The surface covered by this nanobody lay on a DUF4357 domain-containing protein from Pseudomonadota. It comprised the end of a helix, the strand that follows and several nearby loops, mixing hydrophobic side chains with many acidic ones. Every structure and binding outcome described here was computed, not measured.

Target sequence: MKKQSILHCDIKGLKARGYLVPNGFLVLKGSEAVHAERPSVKKWPWPRNMRQKLLEDGALIDKDVRLEFTEDVEFSSPSAAAAVIHGGHTNGLTAWKDWKGKTLKDMGSV

Starting nanobody: QVQLVETGGGLVQPGGSLRLSCTASGFISSTYARTWYRQAPGKQRELVAVIGTSTGRTNYTDSVRGRFTISRDNTKNMVYLQMNSLKPEDTAVYYCNVALSGSWGQGTQVTVSS

Predicted complex (target, then binder):
């Protein structure tokens, strides 16, 4: 099994790290998420619902100006992970980048 | 709208124990996890412990794992932090919080010193 590179997602000065896993995308402990939710959650509530579940479970915590992952969390896809981090609908193929700034779309990954 | 009051801090010798309590009043959502943080002078506030409301799942920062226990009593709307085997490095102001409450209490001082 080939080891996947660590990918980064930066938004408004917040940093998240993760990598592809066989059936999804793993977000690493210590990754940050925006505190506020995007208006898109009114039409597409899945990111709000998932953030609420993670907060109820303690896998996300409120650090006042941001949310933080207290443990590694596996998501069904890079887009699902990015949506939780951005607080709304997000394209995971463009949101996650390697250390050179190359996106998942650039890498041809699924 | 949530008012948070931390109690139970004090001066204790290394190896000692303290039990912190968190009282929350006002509008309280029972669905969100409860947390303890601490802040030592000149340091950033750091996570100490979290307890999930729906699962009861707990997590701890590595430096306190095995020594501290977070618990809750939903009938009293209380959250506790049992701190055993205290070390000088545990000296800090301790705060509780409810996720997305936007509120912080004054905290309770814990000082571990001989």
């Amino acid at each position: 099994m080939k080891k996947q590179s660590i990918l980064h997602c930066d938004i408004k000065g917040l940093k998240a790290r993760g990598y592809l896993v066989p059936n999804g995308f793993l977000v690493l402990k210590g990754s940050e998420a925006v505190h506020a939710e995007r208006p898109s959650v009114k039409k597409w509530p899945w990111p709000r619902n998932m953030r609420q579940k993670l907060l109820e479970d303690g896998a996300l915590i409120d650090k006042d100006v941001r949310l933080e992952f207290t443990e590694d969390v596996e998501f069904s896809s890079p887009s699902a992970a990015a949506a939780v981090i951005h607080g709304g609908h997000t394209n995971g193929l463009t949101a996650w980048k390697d250390w050179k700034g190359k996106t998942l779309k650039d890498m041809g990954s699924v | 709208q949530v008012q948070l009051v931390e109690t139970g801090g004090g001066l204790v010798q290394p190896g000692g124990s303290l039990r912190l309590s968190c009282t929350a009043s006002g509008f309280i959502s029972s669905t969100y996890a409860r947390t303890w943080y601490r802040q030592a002078p000149g340091k950033q506030r750091e996570l100490v412990a979290v307890i999930g409301t729906s699962t009861g799942r707990t997590n701890y920062t590595d430096s306190v794992r095995g020594r501290f226990t977070i618990s809750r009593d939903n009938t009293k709307n209380m959250v506790y932090l049992q701190m055993n085997s205290l070390k000088p490095e545990d000296t800090a102001v301790y705060y509780c919080n409810v996720a997305l409450s936007g509120s912080w209490g004054q905290g309770t001082q814990v000082t571990v010193s001989s």

Numbering runs sequentially along each chain, without an antibody scheme. In the starting model, the binder's CDR1 and CDR2 lay against the helix, where Ala33 and Thr53 made backbone hydrogen bonds to target Leu55 and Glu56. Binder Tyr37, Leu47 and Val50 gathered around target Ile61, and CDR3 reached target Asp62.

## Design 1: G52A

Binder Gly52, in CDR2, only brushed target Glu56, Asp57 and Gly58 at the end of the helix. With alanine there, the design ranked far worse than the start and could not be placed reliably on the target. A methyl group may have crowded this polar spot without offering a hydrogen bond in return.

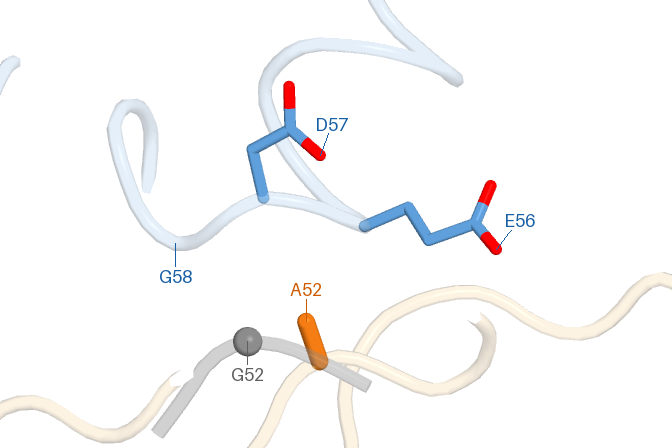
G52A near target Glu56, Asp57 and Gly58, with the old residue in gray, the new one in orange and the target's residues in blue. Dashes in these pictures mark polar contacts in a single prediction; the text counts only contacts that most of the models share.

## Design 2: A33V, G52E, R57K and N97V

Four binder residues changed together. Ala33 had its backbone bond to target Leu55, Gly52 and Arg57 both grazed target Asp57, and Asn97 in CDR3 had no consistent partner. Predicted affinity fell sharply, so the starting design was kept. No dependable binding mode emerged. Glutamate beside two target acids was a plausible liability, but the mutations' effects could not be separated.

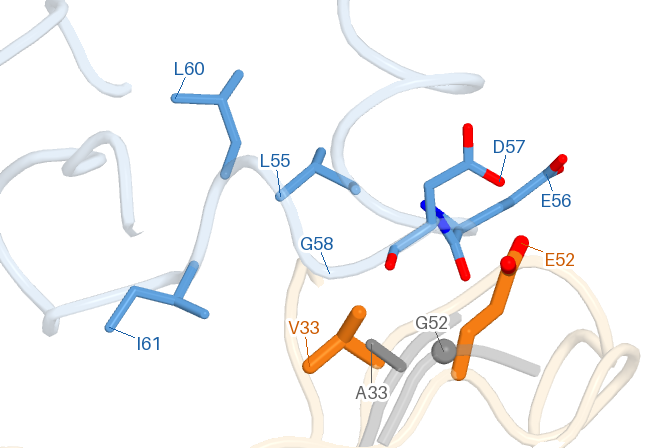
G52E and A33V, laid onto the earlier pose, near target Leu55, Glu56, Asp57 and Ile61.

## Design 3: G52S, T53V, R57K and N59R

All four mutations lay in the binder's CDR2. Gly52 and Arg57 made only glancing contacts, while Thr53 and Asn59 hydrogen-bonded to the backbones of target Glu56 and Thr70, respectively. The combination outperformed the start in silico and became the best design so far.

Binder Ser52 bonded to the backbone of target Glu56 and rested against Asp57, and binder Lys57 formed salt bridges with target Asp57 and Glu71. The new Val53 and Arg59 made little contact, and binder Leu100 lost its packing against target Asp62. The added polar interactions probably outweighed the losses, although no single mutation could be credited.

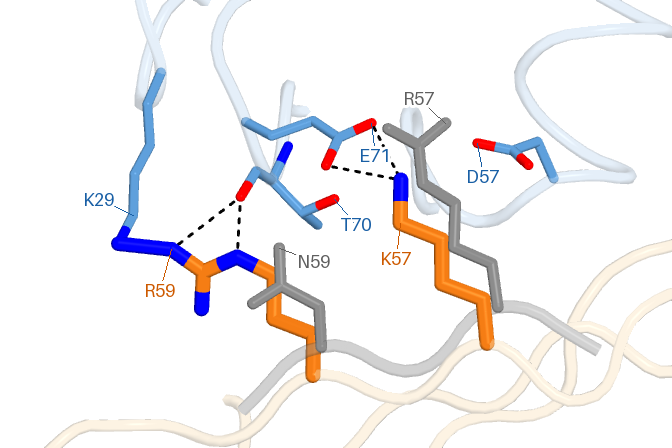
N59R and R57K with target Lys29, Asp57, Thr70 and Glu71.

## Design 4: R59Y

Binder Arg59, which had only skimmed target Thr70 and Glu71, became tyrosine. This was predicted to destabilize the complex severely relative to design 3, and it was dropped. The model gave no trustworthy arrangement to inspect. Perhaps a rigid ring could not fit where a flexible chain had been able to bend away.

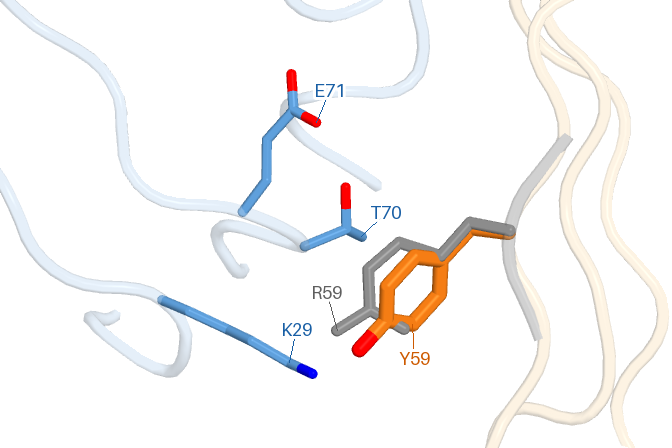
R59Y, laid onto the earlier pose, near target Lys29, Thr70 and Glu71.

## Design 5: L100R

In the binder's CDR3, Leu100 held target Asp62 through a backbone hydrogen bond. When arginine replaced it, predicted affinity rose, making this the best design so far.

Arg100 kept that bond, formed a salt bridge with target Glu37 and hydrogen-bonded to both the backbone and side chain of target His35. Elsewhere, binder Arg45 paired with target Asp64, and binder Ala99 settled against target Leu55 and Asp62. The long, charged side chain reached a polar loop that leucine had left unused, which apparently outweighed its closeness to the positive target Arg51.

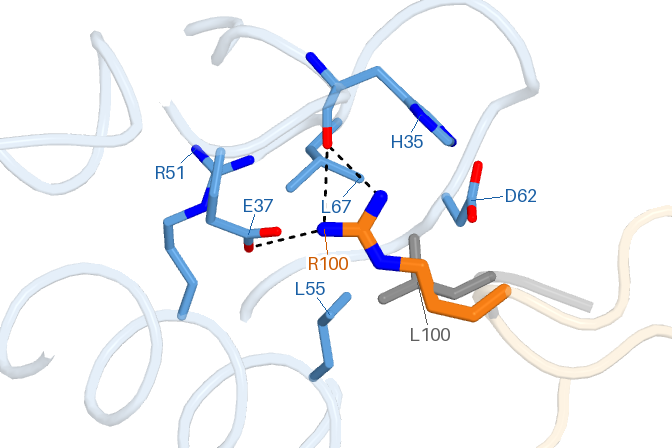
L100R among target His35, Glu37, Arg51 and Asp62.

## Design 6: Y32R

Binder Tyr32, in CDR1, lay across Gln52, Leu55 and Glu56 of the target helix. The arginine variant was expected to be a much weaker binder than design 5 and was discarded. Its placement was uncertain. Although a positive charge might seem suited to Glu56, the flat face of the ring probably mattered more.

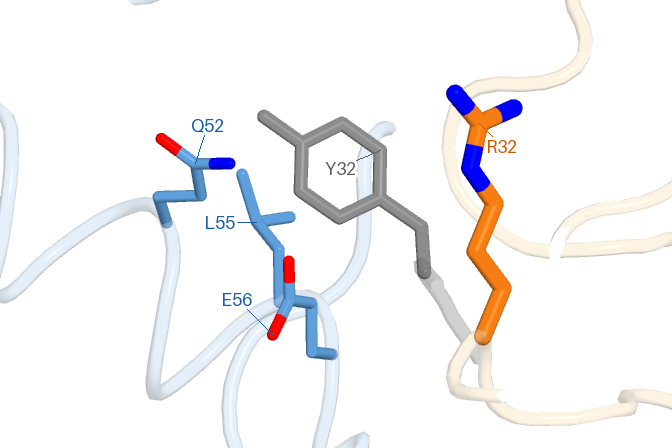
Y32R beside target Gln52, Leu55 and Glu56.

## Design 7: Y32K

Lysine next replaced binder Tyr32 over the same three helix residues. It underperformed design 5 by a wide margin in silico, with no well-defined complex, and tyrosine stayed. A slender, flexible chain presumably could not cover target Leu55 and its neighbours as a ring did.

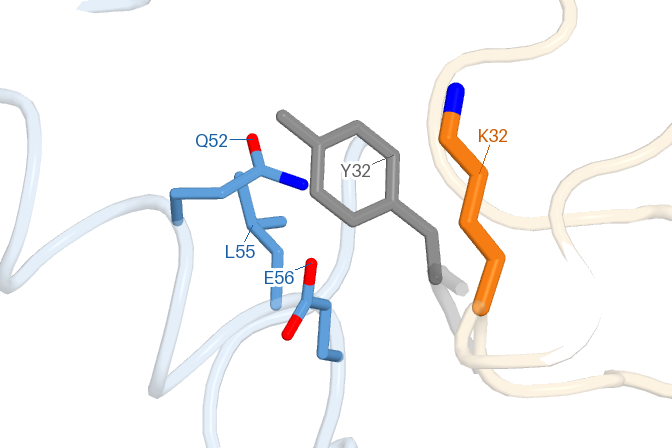
Y32K beside target Gln52, Leu55 and Glu56.

## Design 8: Y32W

This mutation put a larger aromatic group where binder Tyr32 met target Gln52, Leu55 and Glu56. The design ranked far worse than design 5 and was set aside.

Tryptophan retained only the Glu56 contact. Binder Leu47 and Arg100 gained some packing, but Ala99 left target Asp62, and hydrogen bonds from binder Arg59 to target Thr70 and from binder Arg100 to the target His35 side chain disappeared. The double ring seemed too bulky to fit without disturbing the wider interface.

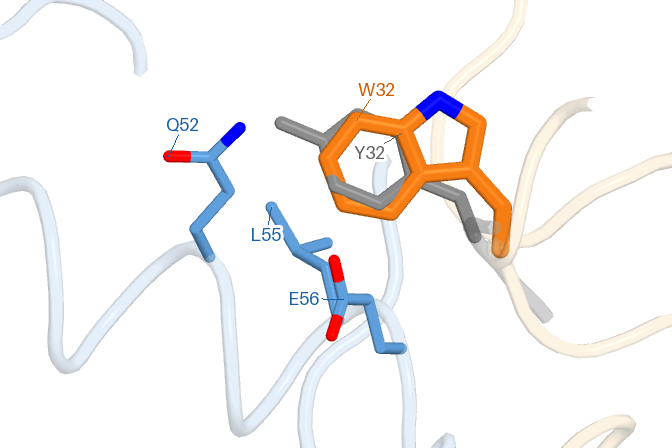
Y32W beside target Gln52, Leu55 and Glu56.

## Design 9: S52H

Histidine replaced binder Ser52, which bonded to the backbone of target Glu56 and touched Asp57. Predicted affinity fell steeply, leaving design 5 in place. The binder found no convincing position. Together with the alanine result, this suggested a cramped site where a side chain had to be both small and able to hydrogen-bond.

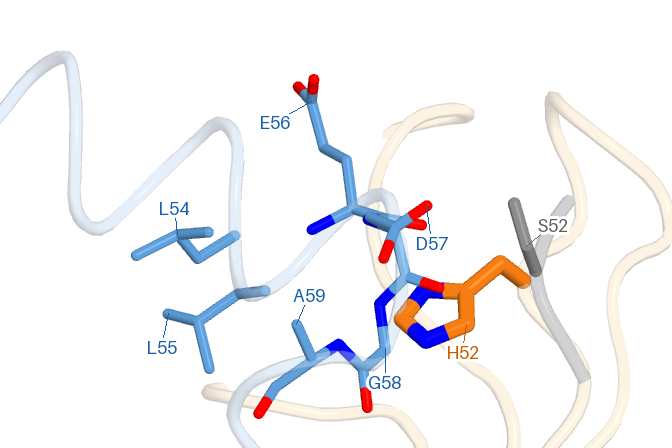
S52H, laid onto the earlier pose, near target Leu55, Glu56, Asp57 and Gly58.

## Design 10: R59L

In the model of design 5, binder Arg59 was more engaged than when first introduced, with salt bridges to target Asp57 and Glu71 and hydrogen bonds to Thr70 and the backbones of Asp57 and Gly58. Changing it to leucine left predicted affinity about the same, and the mutation was not kept.

Leucine leaned on target Thr70 and Glu71. Binder Lys57 regained its salt bridge to target Asp57, while binder Val50 lost contact with target Ile61. Lysine may have compensated for the missing arginine.

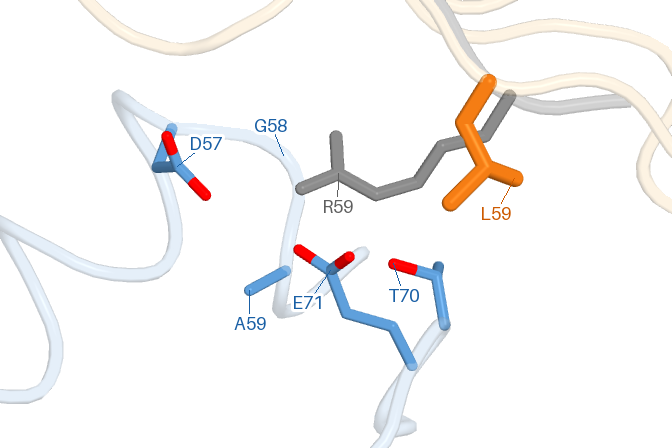
R59L with target Asp57, Gly58, Thr70 and Glu71.

## Design 11: R59N

Binder Arg59, with its network around target Asp57, Gly58, Thr70 and Glu71, reverted to the original asparagine. The reversion was predicted to stabilize the complex, and it succeeded design 5 as the best design so far.

Asn59 again bonded to the backbone of target Thr70, and binder Lys57 gained both packing and a salt bridge with target Asp57. Binder Arg45 and Val50 lost their contacts with target Asp64 and Ile61. Since leucine had also restored the lysine's salt bridge, asparagine's advantage may have come from its bond to the target backbone.

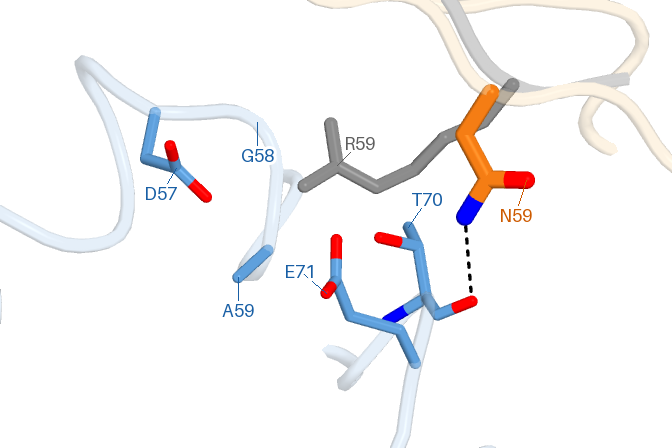
R59N with target Asp57, Gly58, Thr70 and Glu71.

## Design 12: Y32K

Binder Tyr32 still covered target Gln52, Leu55 and Glu56 when lysine was tried in this new background. The result was expected to be a far weaker binder than design 11 and was rejected. Once more the complex was poorly defined, suggesting that the change in CDR2 had not eased the need for a ring in CDR1.

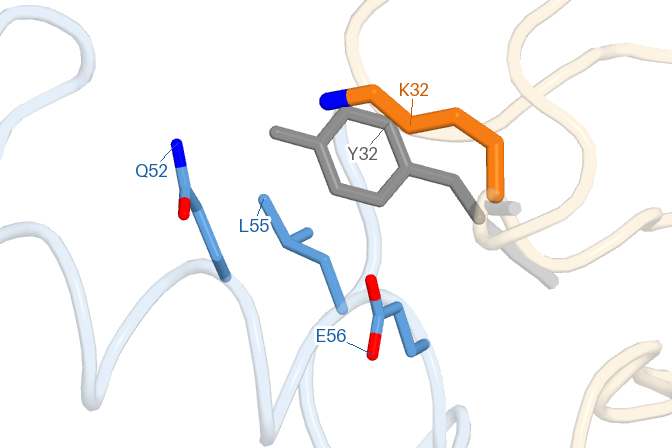
Y32K, laid onto the earlier pose, beside target Gln52, Leu55 and Glu56.

## Design 13: A33V

Binder Ala33, whose backbone bonded to that of target Leu55, was now mutated alone. Valine ranked far worse than design 11, so alanine remained. No reliable contacts could be read from the model. A bond between backbones requires a close approach, which a branched side chain may have blocked here and in design 2.

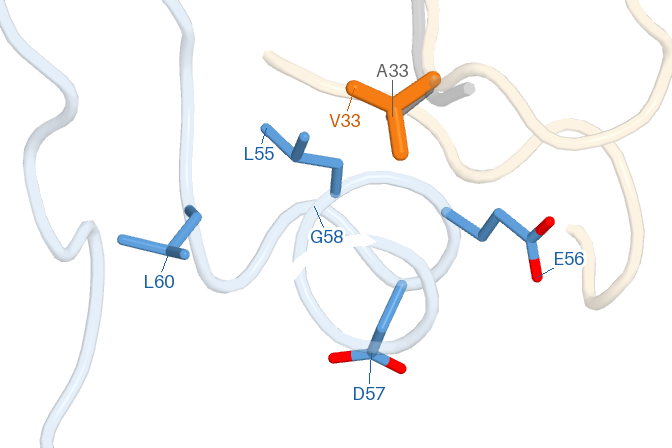
A33V, laid onto the earlier pose, near target Leu55, Glu56, Gly58 and Leu60.

## Design 14: V53L

Binder Val53 made only marginal contact with target Glu56. With leucine, the design ranked about level with design 11, which was retained. Leu53 had no lasting target contact, and a restored salt bridge between binder Arg45 and target Asp64 brought no evident benefit. The side chain at position 53 probably contributed little.

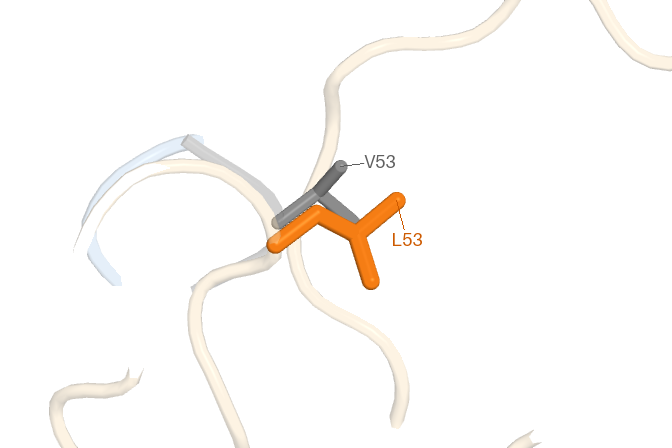
V53L, with no target residue close enough to be drawn.

## Design 15: A99I

In CDR3, binder Ala99 sat against target Asp62. Enlarging it to isoleucine was predicted to destabilize the complex greatly, and design 11 stood.

Ile99 touched target Ile61 instead, while binder Tyr37 lost its contact with that residue. Binder Arg100 gained interactions with target Leu55 and Asp62 but lost a hydrogen bond to His35, and binder Lys57 no longer packed against target Asp57. The extra bulk seemingly displaced useful contacts.

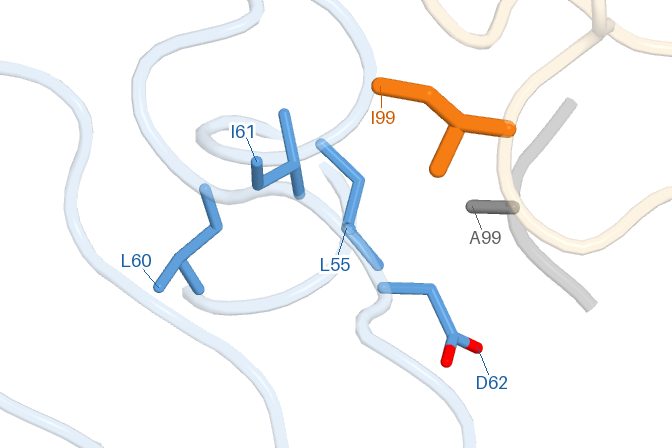
A99I among target Leu55, Leu60, Ile61 and Asp62.

## Design 16: Y32F

Phenylalanine removed just the hydroxyl from binder Tyr32, which spanned target Gln52, Leu55 and Glu56. Predicted affinity was essentially unchanged from design 11, and tyrosine was kept. Phe32 preserved all three contacts, implying that the ring's size and shape mattered and the hydroxyl was dispensable.

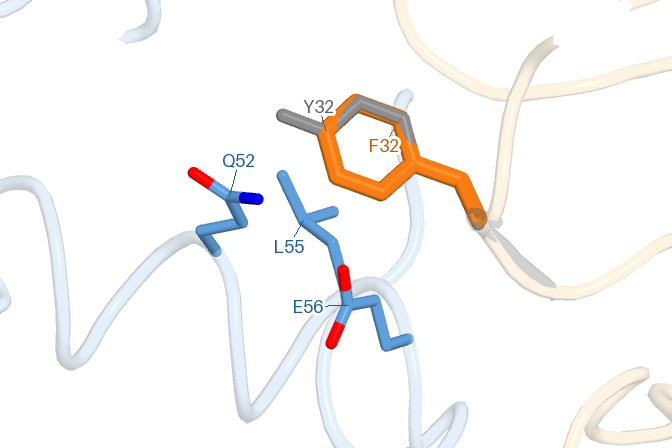
Y32F beside target Gln52, Leu55 and Glu56.

## The final design

Design 11 was the best overall. It carried G52S, T53V, R57K and L100R, ranked far better than the start and had a confidently predicted interface.

Final sequence: QVQLVETGGGLVQPGGSLRLSCTASGFISSTYARTWYRQAPGKQRELVAVISVSTGKTNYTDSVRGRFTISRDNTKNMVYLQMNSLKPEDTAVYYCNVARSGSWGQGTQVTVSS

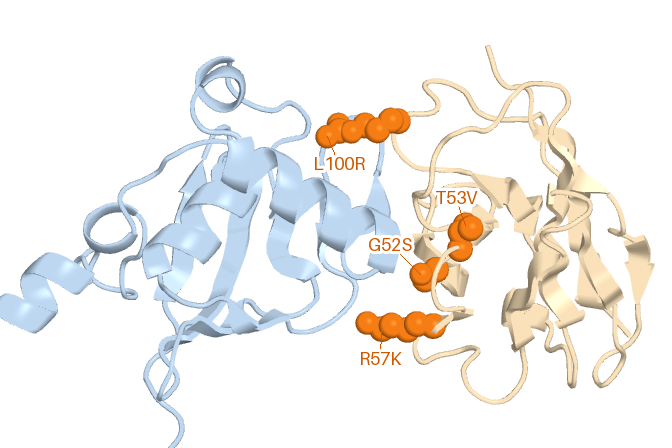
The whole final complex, with the target in pale blue, the binder in pale orange and side chains that differ from the start as orange spheres.

## What this target wants from a binder

Against the target helix, the predictions favored a close fit: tyrosine or phenylalanine at binder position 32, alanine at 33 and a small hydrogen-bonding serine at 52. Along the strand, they favored keeping binder Ala99 small, with framework Tyr37 and Leu47 against target Ile61.

Positive side chains were favored where they reached target acids, as binder Arg100 did with Glu37. Binder Lys57 did likewise with target Asp57 and Glu71, though it was never tested alone. At binder position 59, asparagine bonded to the target backbone ranked above arginine or leucine, while position 53 accepted valine or leucine.

The predictions argued against arginine, lysine or tryptophan at binder position 32, branched side chains at 33 and 99, alanine or histidine at 52, and tyrosine at 59. Even on this acidic surface, added positive charge was no substitute for a well-fitting side chain.